Reading a minibinder's interface with a Thermoactinomyces antitoxin

The surface this binder covers runs across a set of strands, a neighbouring helix and the loops beyond it, mixing acidic side chains with nonpolar patches. It belongs to the antitoxin of a RelE/RelB toxin-antitoxin system from Thermoactinomyces. The binder, 64 residues long, meets it mainly through helices 1 and 3.

Target sequence: MQALLATEVRRNWSSVFDSVVRQKPQPIRKNRDHAWLINDQQLKDVLSRYRFTLKYEVDETGAYCGYLEEIDIVCDAPNLKELKKEVACDLIEYAKEYMEDFQLYYVAPNRKKHFPYVLHVLNQNNIQEVAALLDAEMEGA

Starting binder: QRFEMFREIREFKKELRELVKEGNKEEFYDMADEIMEFLADVKNERSIRILLRIVENYADIFER

Nothing here was measured: every structure and every effect on binding comes from a prediction. All mutations are in the binder, and each mutant is built on and compared with the running best, initially the starting design.

Is I50L, Y58N, I61L and R64Q an affinity-enhancing, affinity-reducing or affinity-neutral set? These binder positions, in helix 3 and the tail, touch the target's Tyr67, Arg111, Leu104/Tyr105 and Val107, respectively. The prediction is affinity-neutral. Both leucines keep the old contacts and Gln64 hydrogen-bonds to the backbone of target Leu104, but Asn58 only grazes the surface and helix 1 loses salt bridges. Gains and losses may cancel, and the starting design stays.

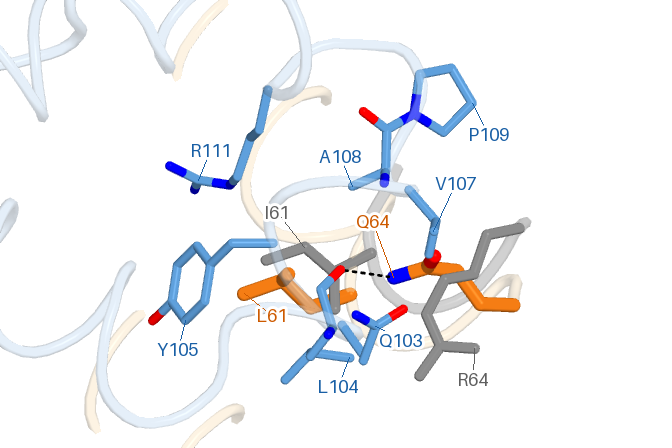
I61L and R64Q near target Leu104, Tyr105, Val107 and Arg111, with old side chains gray, new ones orange and target residues blue. Here and below, any dashes link polar atoms that lie close in one sampled model; only those that persist from model to model count as bonds in the text.

Would I regret ordering F6M, R53K, I54N and Y58Q? Binder Phe6, in helix 1, lies against target Cys65, Gly66, Tyr67 and Val74; the others meet the target's Leu68/Glu69 backbone, Asp72 and Arg111. Probably, since predicted binding worsens. No reliable pose emerges, so new contacts cannot be read. Removing two rings and a branched nonpolar side chain may cost too much packing.

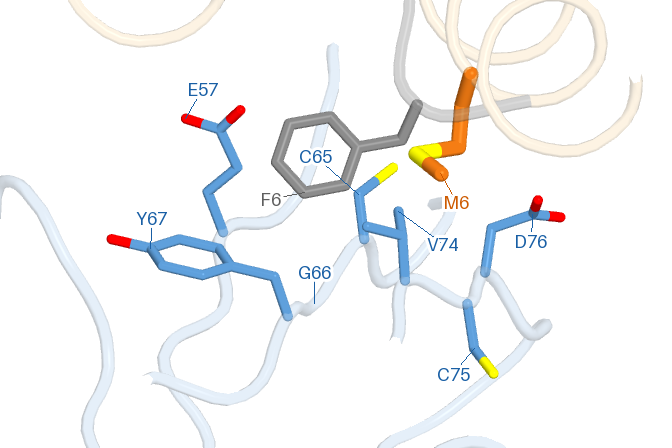
F6M, overlaid on the earlier pose, near target Cys65, Gly66, Tyr67 and Val74.

Is binding lower or higher after F3N, F6H, R10H and K21Y, all in helix 1? Binder Phe3 has no steady partner, Phe6 covers the patch around target Cys65, Arg10 pairs with target Glu86 and Asp90, and Lys21 touches target Glu97. Lower, by prediction, and the placement is again uncertain. Losing two positive charges opposite acids, while making position 6 more polar, is a plausible cause.

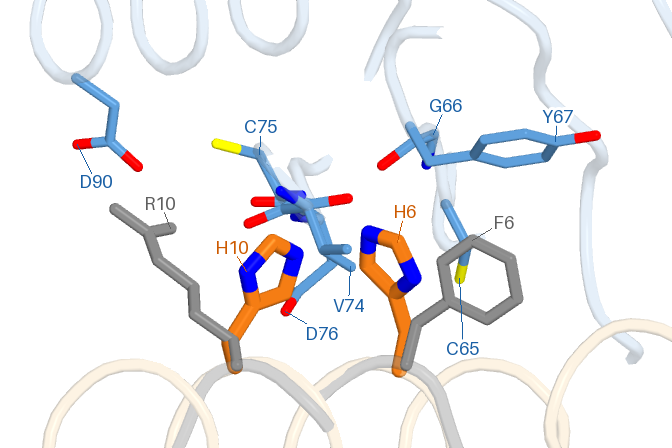
F6H and R10H, overlaid on the earlier pose, near target Cys65, Val74, Asp76 and Asp90.

How would you categorise R2L with G23R? Binder Arg2, at the start of helix 1, forms salt bridges with target Glu57 and Glu60, while Gly23, in the following loop, has no lasting contact. The pair is predicted to be strongly affinity-enhancing and becomes the running best. Leu2 nestles against target Glu57, Asp59 and Cys65, with a backbone hydrogen bond to Asp59, and Arg23 reaches target Asp101 and Leu104. Together they may secure both ends of the helix, though their shares cannot be separated.

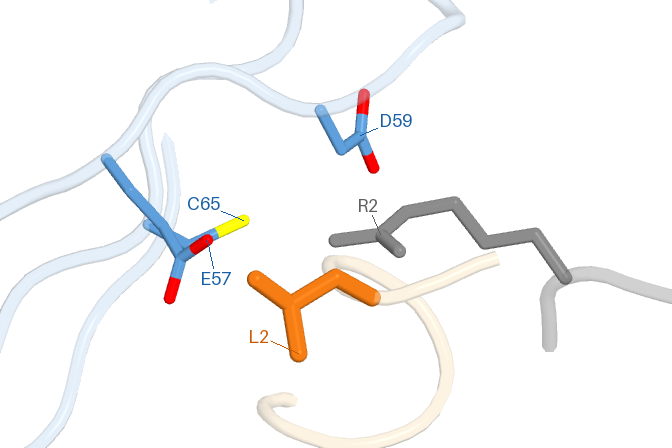
R2L near target Glu57, Asp59 and Cys65, with the old binder overlaid on the new pose.

Are F6Y and I61L mutations I'd regret ordering? Binder Phe6 now rests on target Cys65, Gly66 and Val74, and Ile61 on target Leu104. Not really; predicted binding is about unchanged, and neither is kept. Tyr6 has the same partners, suggesting that the ring matters more than its hydroxyl. Leu61 adds target Tyr105 and Arg111 without evident benefit.

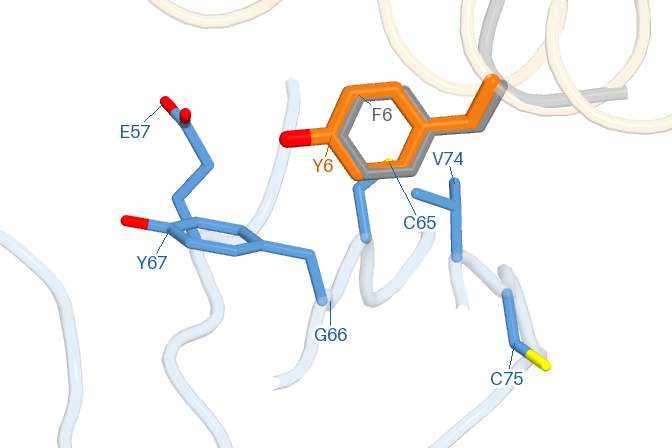
F6Y near target Cys65, Gly66 and Val74.

Does binding go down or up with D60E and I61L? In helix 3, binder Asp60 touches target Pro109 and hydrogen-bonds to the Asn110 backbone, while Ile61 touches target Leu104. It is predicted to go down. Glu60 still meets Asn110 but loses that bond and Pro109, and binder Arg10 leaves target Val74 and Cys75. Since I61L was tolerated before, the longer acid is the likelier culprit in this setting.

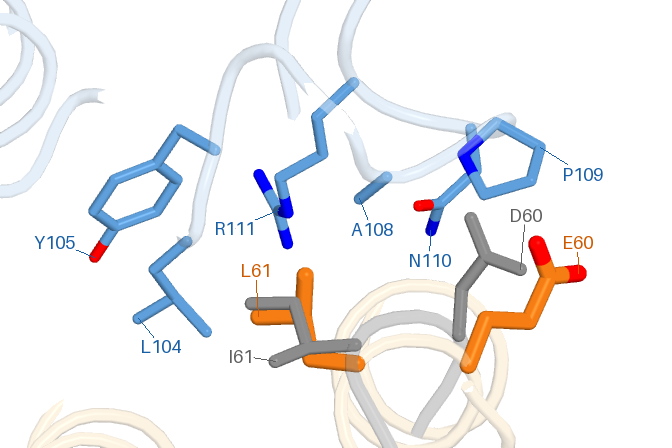
D60E and I61L near target Leu104, Pro109, Asn110 and Arg111.

Which category fits L2I, F6V, R46Q and Y58F? Binder Leu2 and Phe6 share target Cys65, Arg46 in helix 3 pairs with target Glu57 and Glu139, and Tyr58 leans on target Arg111. Strongly affinity-reducing, in the model. Ile2 loses target Asp59 and Cys65, Val6 loses target Gly66, and Gln46 forms neither salt bridge, although Phe58 keeps its partner. Altered packing in helix 1 and the missing charge could both contribute.

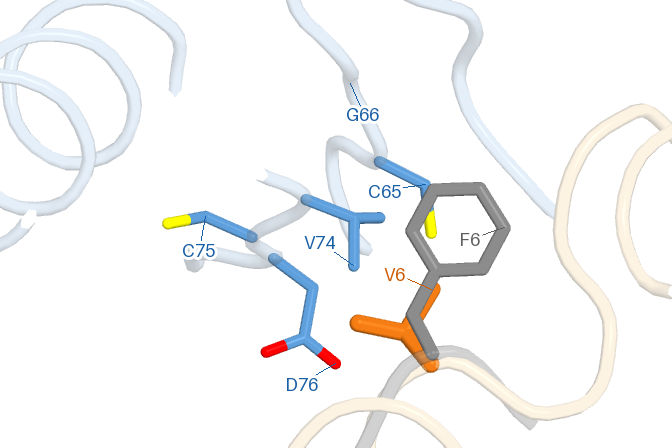
F6V near target Cys65, Gly66, Val74, Cys75 and Asp76.

Would ordering F6Y, I50L, I61L and R64Q be cause for regret? These binder sites touch the target's Cys65 patch, Tyr67, Leu104 and Val107, respectively. No; predicted binding improves, and all four enter the running best. Tyr6 holds the patch, Leu50 adds target Val74, Leu61 adds target Tyr105 and Arg111, and Gln64 only brushes Val107. Broader nonpolar contact may help. F6Y with I61L was neutral on this same design, so the gain seems to need I50L, R64Q or both.

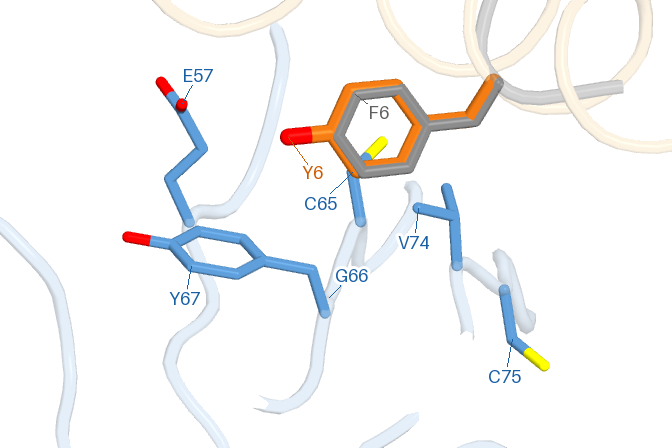
F6Y near target Cys65, Gly66, Tyr67 and Val74.

Is binding lower or higher after F3G, K13N, K14H and N57G? Binder Phe3 now touches target Thr61, Ala63 and Asp76, Lys13 bonds to the backbone of target Asp72, Lys14 has no steady partner, and Asn57 meets target Asp72 and Arg111. Higher, as computed, and this mutant becomes the running best. His14 gains a hydrogen bond to target Asp90, Asn13 keeps the Asp72 bond, and the glycines retain backbone bonds to target Asp59 and Arg111. Smaller side chains may let the helices settle better, but no mutation is tested alone.

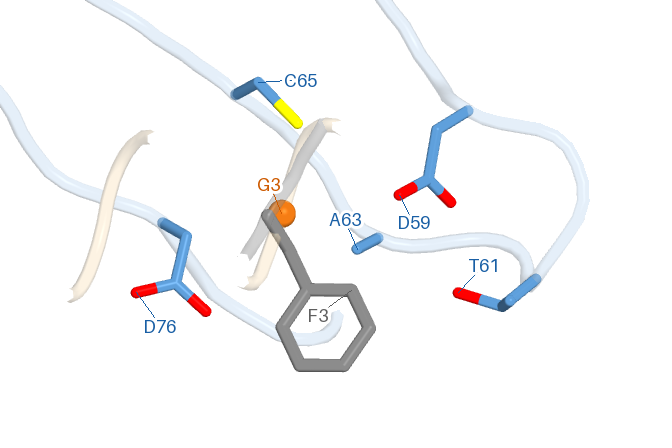
F3G near target Asp59, Thr61, Ala63 and Asp76.

How should L2R, R17L, R23E and I54V be classed? Binder Leu2 sits by target Cys65, Arg17 and Arg23 pair with target Glu97 and Asp101, and Ile54 touches target Asp72. The prediction is sharply affinity-reducing, with no dependable pose. The mutant undoes Leu2, removes one partner for an acid and reverses the charge of another, any of which could matter.

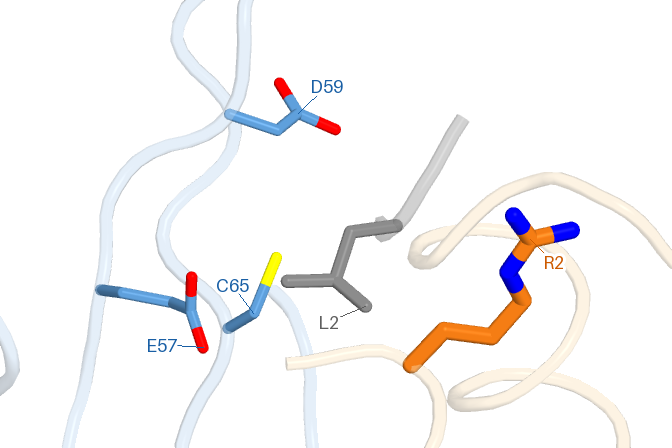
L2R, overlaid on the earlier pose, near target Glu57, Asp59 and Cys65.

Might I regret ordering L2K, Y6T, D60L and Q64K? Binder Leu2 and Tyr6 cover target Cys65, Asp60 hydrogen-bonds to target Asn110, and Gln64 now bonds to the target backbone at Leu104 and Ala108. Very likely; modelled binding is much worse. Lys2 gains a salt bridge to target Glu57 but leaves Cys65, Thr6 loses target Gly66, and the hydrogen bonds at binder positions 60 and 64 vanish. One new charge pair apparently cannot repay those losses.

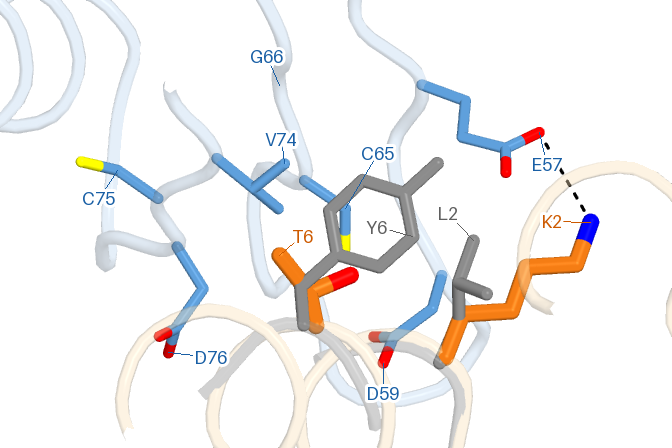
L2K and Y6T near target Glu57, Asp59, Cys65, Gly66 and Val74.

Does binding fall or rise with L2D, N13R, H14N and R46E? Binder Leu2 and Arg46 both adjoin target Glu57, with Arg46 also pairing with target Glu139; Asn13 and His14 bond to target Asp72 and Asp90. It falls steeply in the prediction. Asp2 now lies near Glu57 and Glu46 near Glu139, so repulsion is a likely reason. Arg13 picks up Asp90, but Asn14 lets go of it.

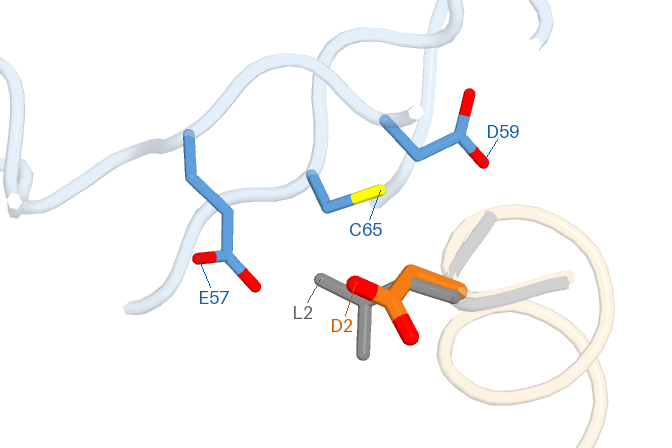
L2D near target Glu57, Asp59 and Cys65.

Which category suits L50Y with R53Y, both in helix 3? Binder Leu50 rests on target Tyr67 and Val74, while Arg53 touches target Asp72 and bonds to the backbone of target Leu68. Strongly affinity-reducing, by prediction. Tyr50 actually adds packing and hydrogen bonds to the target's backbone, while Tyr53 loses the Leu68 bond. The contacts explain this poorly; two bulky rings may crowd the site.

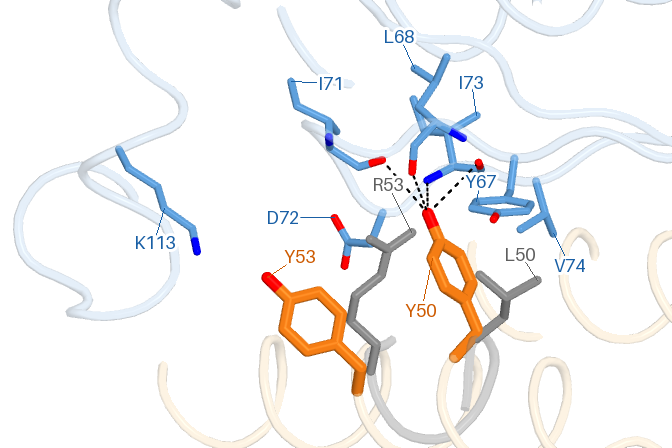
L50Y and R53Y near target Tyr67, Leu68, Asp72 and Val74.

Is G3R, R10E, K21R and R49K an order I'd regret? Binder Gly3 bonds to target Asp59, Arg10 pairs with target Glu86 and Asp90, Lys21 pairs with target Glu97, and Arg49 has no regular contact. Probably; predicted binding is worse. Arg3 gains a salt bridge to target Asp76 and Arg21 keeps Glu97, but Glu10 sits close to target Asp76 and Glu86. That charge reversal is the leading suspect.

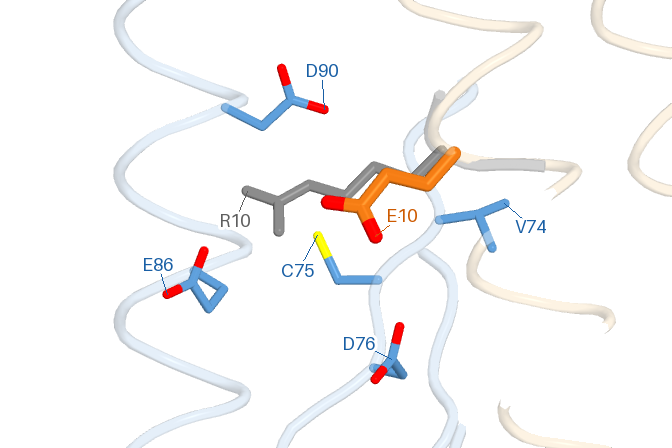
R10E near target Cys75, Asp76, Glu86 and Asp90.

Is binding lower or higher after Q1R, Y6M, I54R and G57Y? Binder Gln1 touches target Thr61, Tyr6 the Cys65 patch and Ile54 target Asp72, while the backbone of Gly57 bonds to target Arg111. Much lower, as modelled. Arg1 keeps its partner, but Met6 loses target Gly66 and Cys75. Arg54 pairs with Asp72 yet approaches the like-charged Arg111, and Tyr57 trades the backbone bond for packing. Thinner coverage and repulsion may combine.

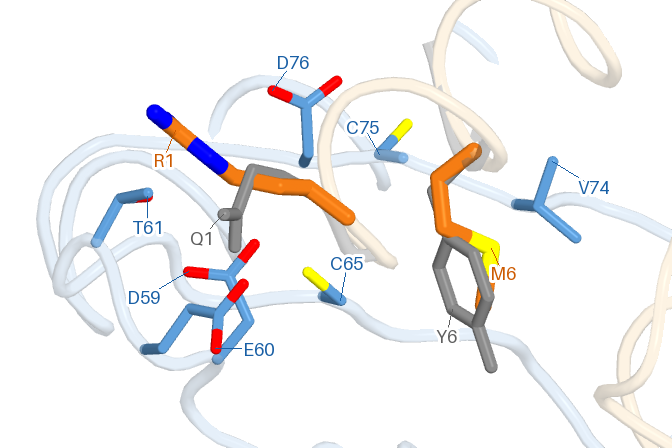
Q1R and Y6M near target Thr61, Cys65, Val74 and Cys75.

How would you classify Q1S, E45K, Y58N and D60E? Binder Gln1, Tyr58 and Asp60 meet target Thr61, Arg111 and Asn110, respectively, and Glu45 has no steady partner. Affinity-neutral in the prediction, so the running best stands. Ser1 and Asn58 make only glancing contact, while Glu60 bonds to Asn110 and touches target Ala108 and Pro109, perhaps compensating. The earlier setback with D60E therefore seems to depend on context.

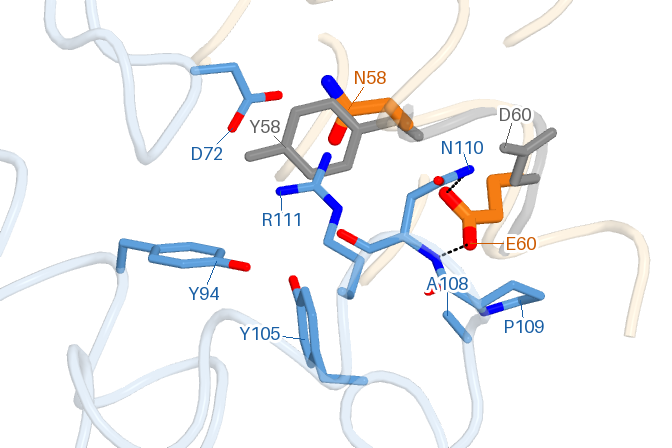
Y58N and D60E near target Asp72, Pro109, Asn110 and Arg111.

The best design overall carries R2L, F3G, F6Y, K13N, K14H, G23R, I50L, N57G, I61L and R64Q. Its modelled interface is confident, and it is predicted to bind far better than the start.

Final binder: QLGEMYREIREFNHELRELVKERNKEEFYDMADEIMEFLADVKNERSIRLLLRIVEGYADLFEQ

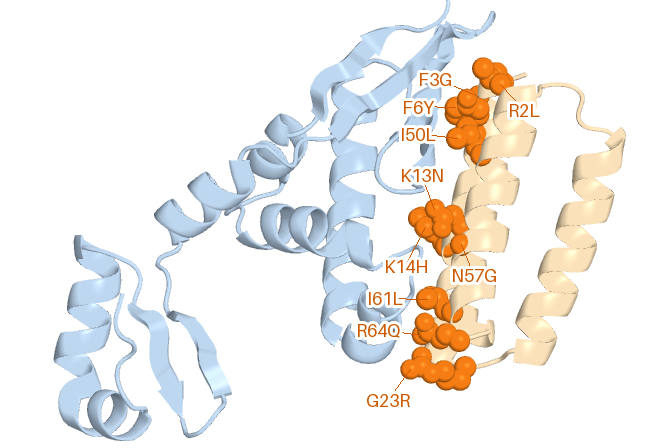
The whole final complex, with the target pale blue, the binder pale orange and side chains that differ from the start as orange spheres.

Because the mutations came in groups, each preference is an inference. The predictions favor leucine at binder position 2 and phenylalanine or tyrosine at 6, covering the target strands around Cys65 and Val74. They favor positive side chains at binder positions 10, 17, 21, 23 and 46, facing target Glu86/Asp90, Glu97, Asp101 and Glu57/Glu139. Leucine suits binder positions 50 and 61, against target Tyr67/Val74 and Leu104/Tyr105. Glycine is accepted at binder positions 3 and 57, where the backbone bonds, and hydrogen-bonding side chains fit at 13, 14, 60 and 64. The predictions argue against acids at binder positions 2, 10, 23 and 46, losing the six-membered ring at 6, and placing tyrosines at both 50 and 53.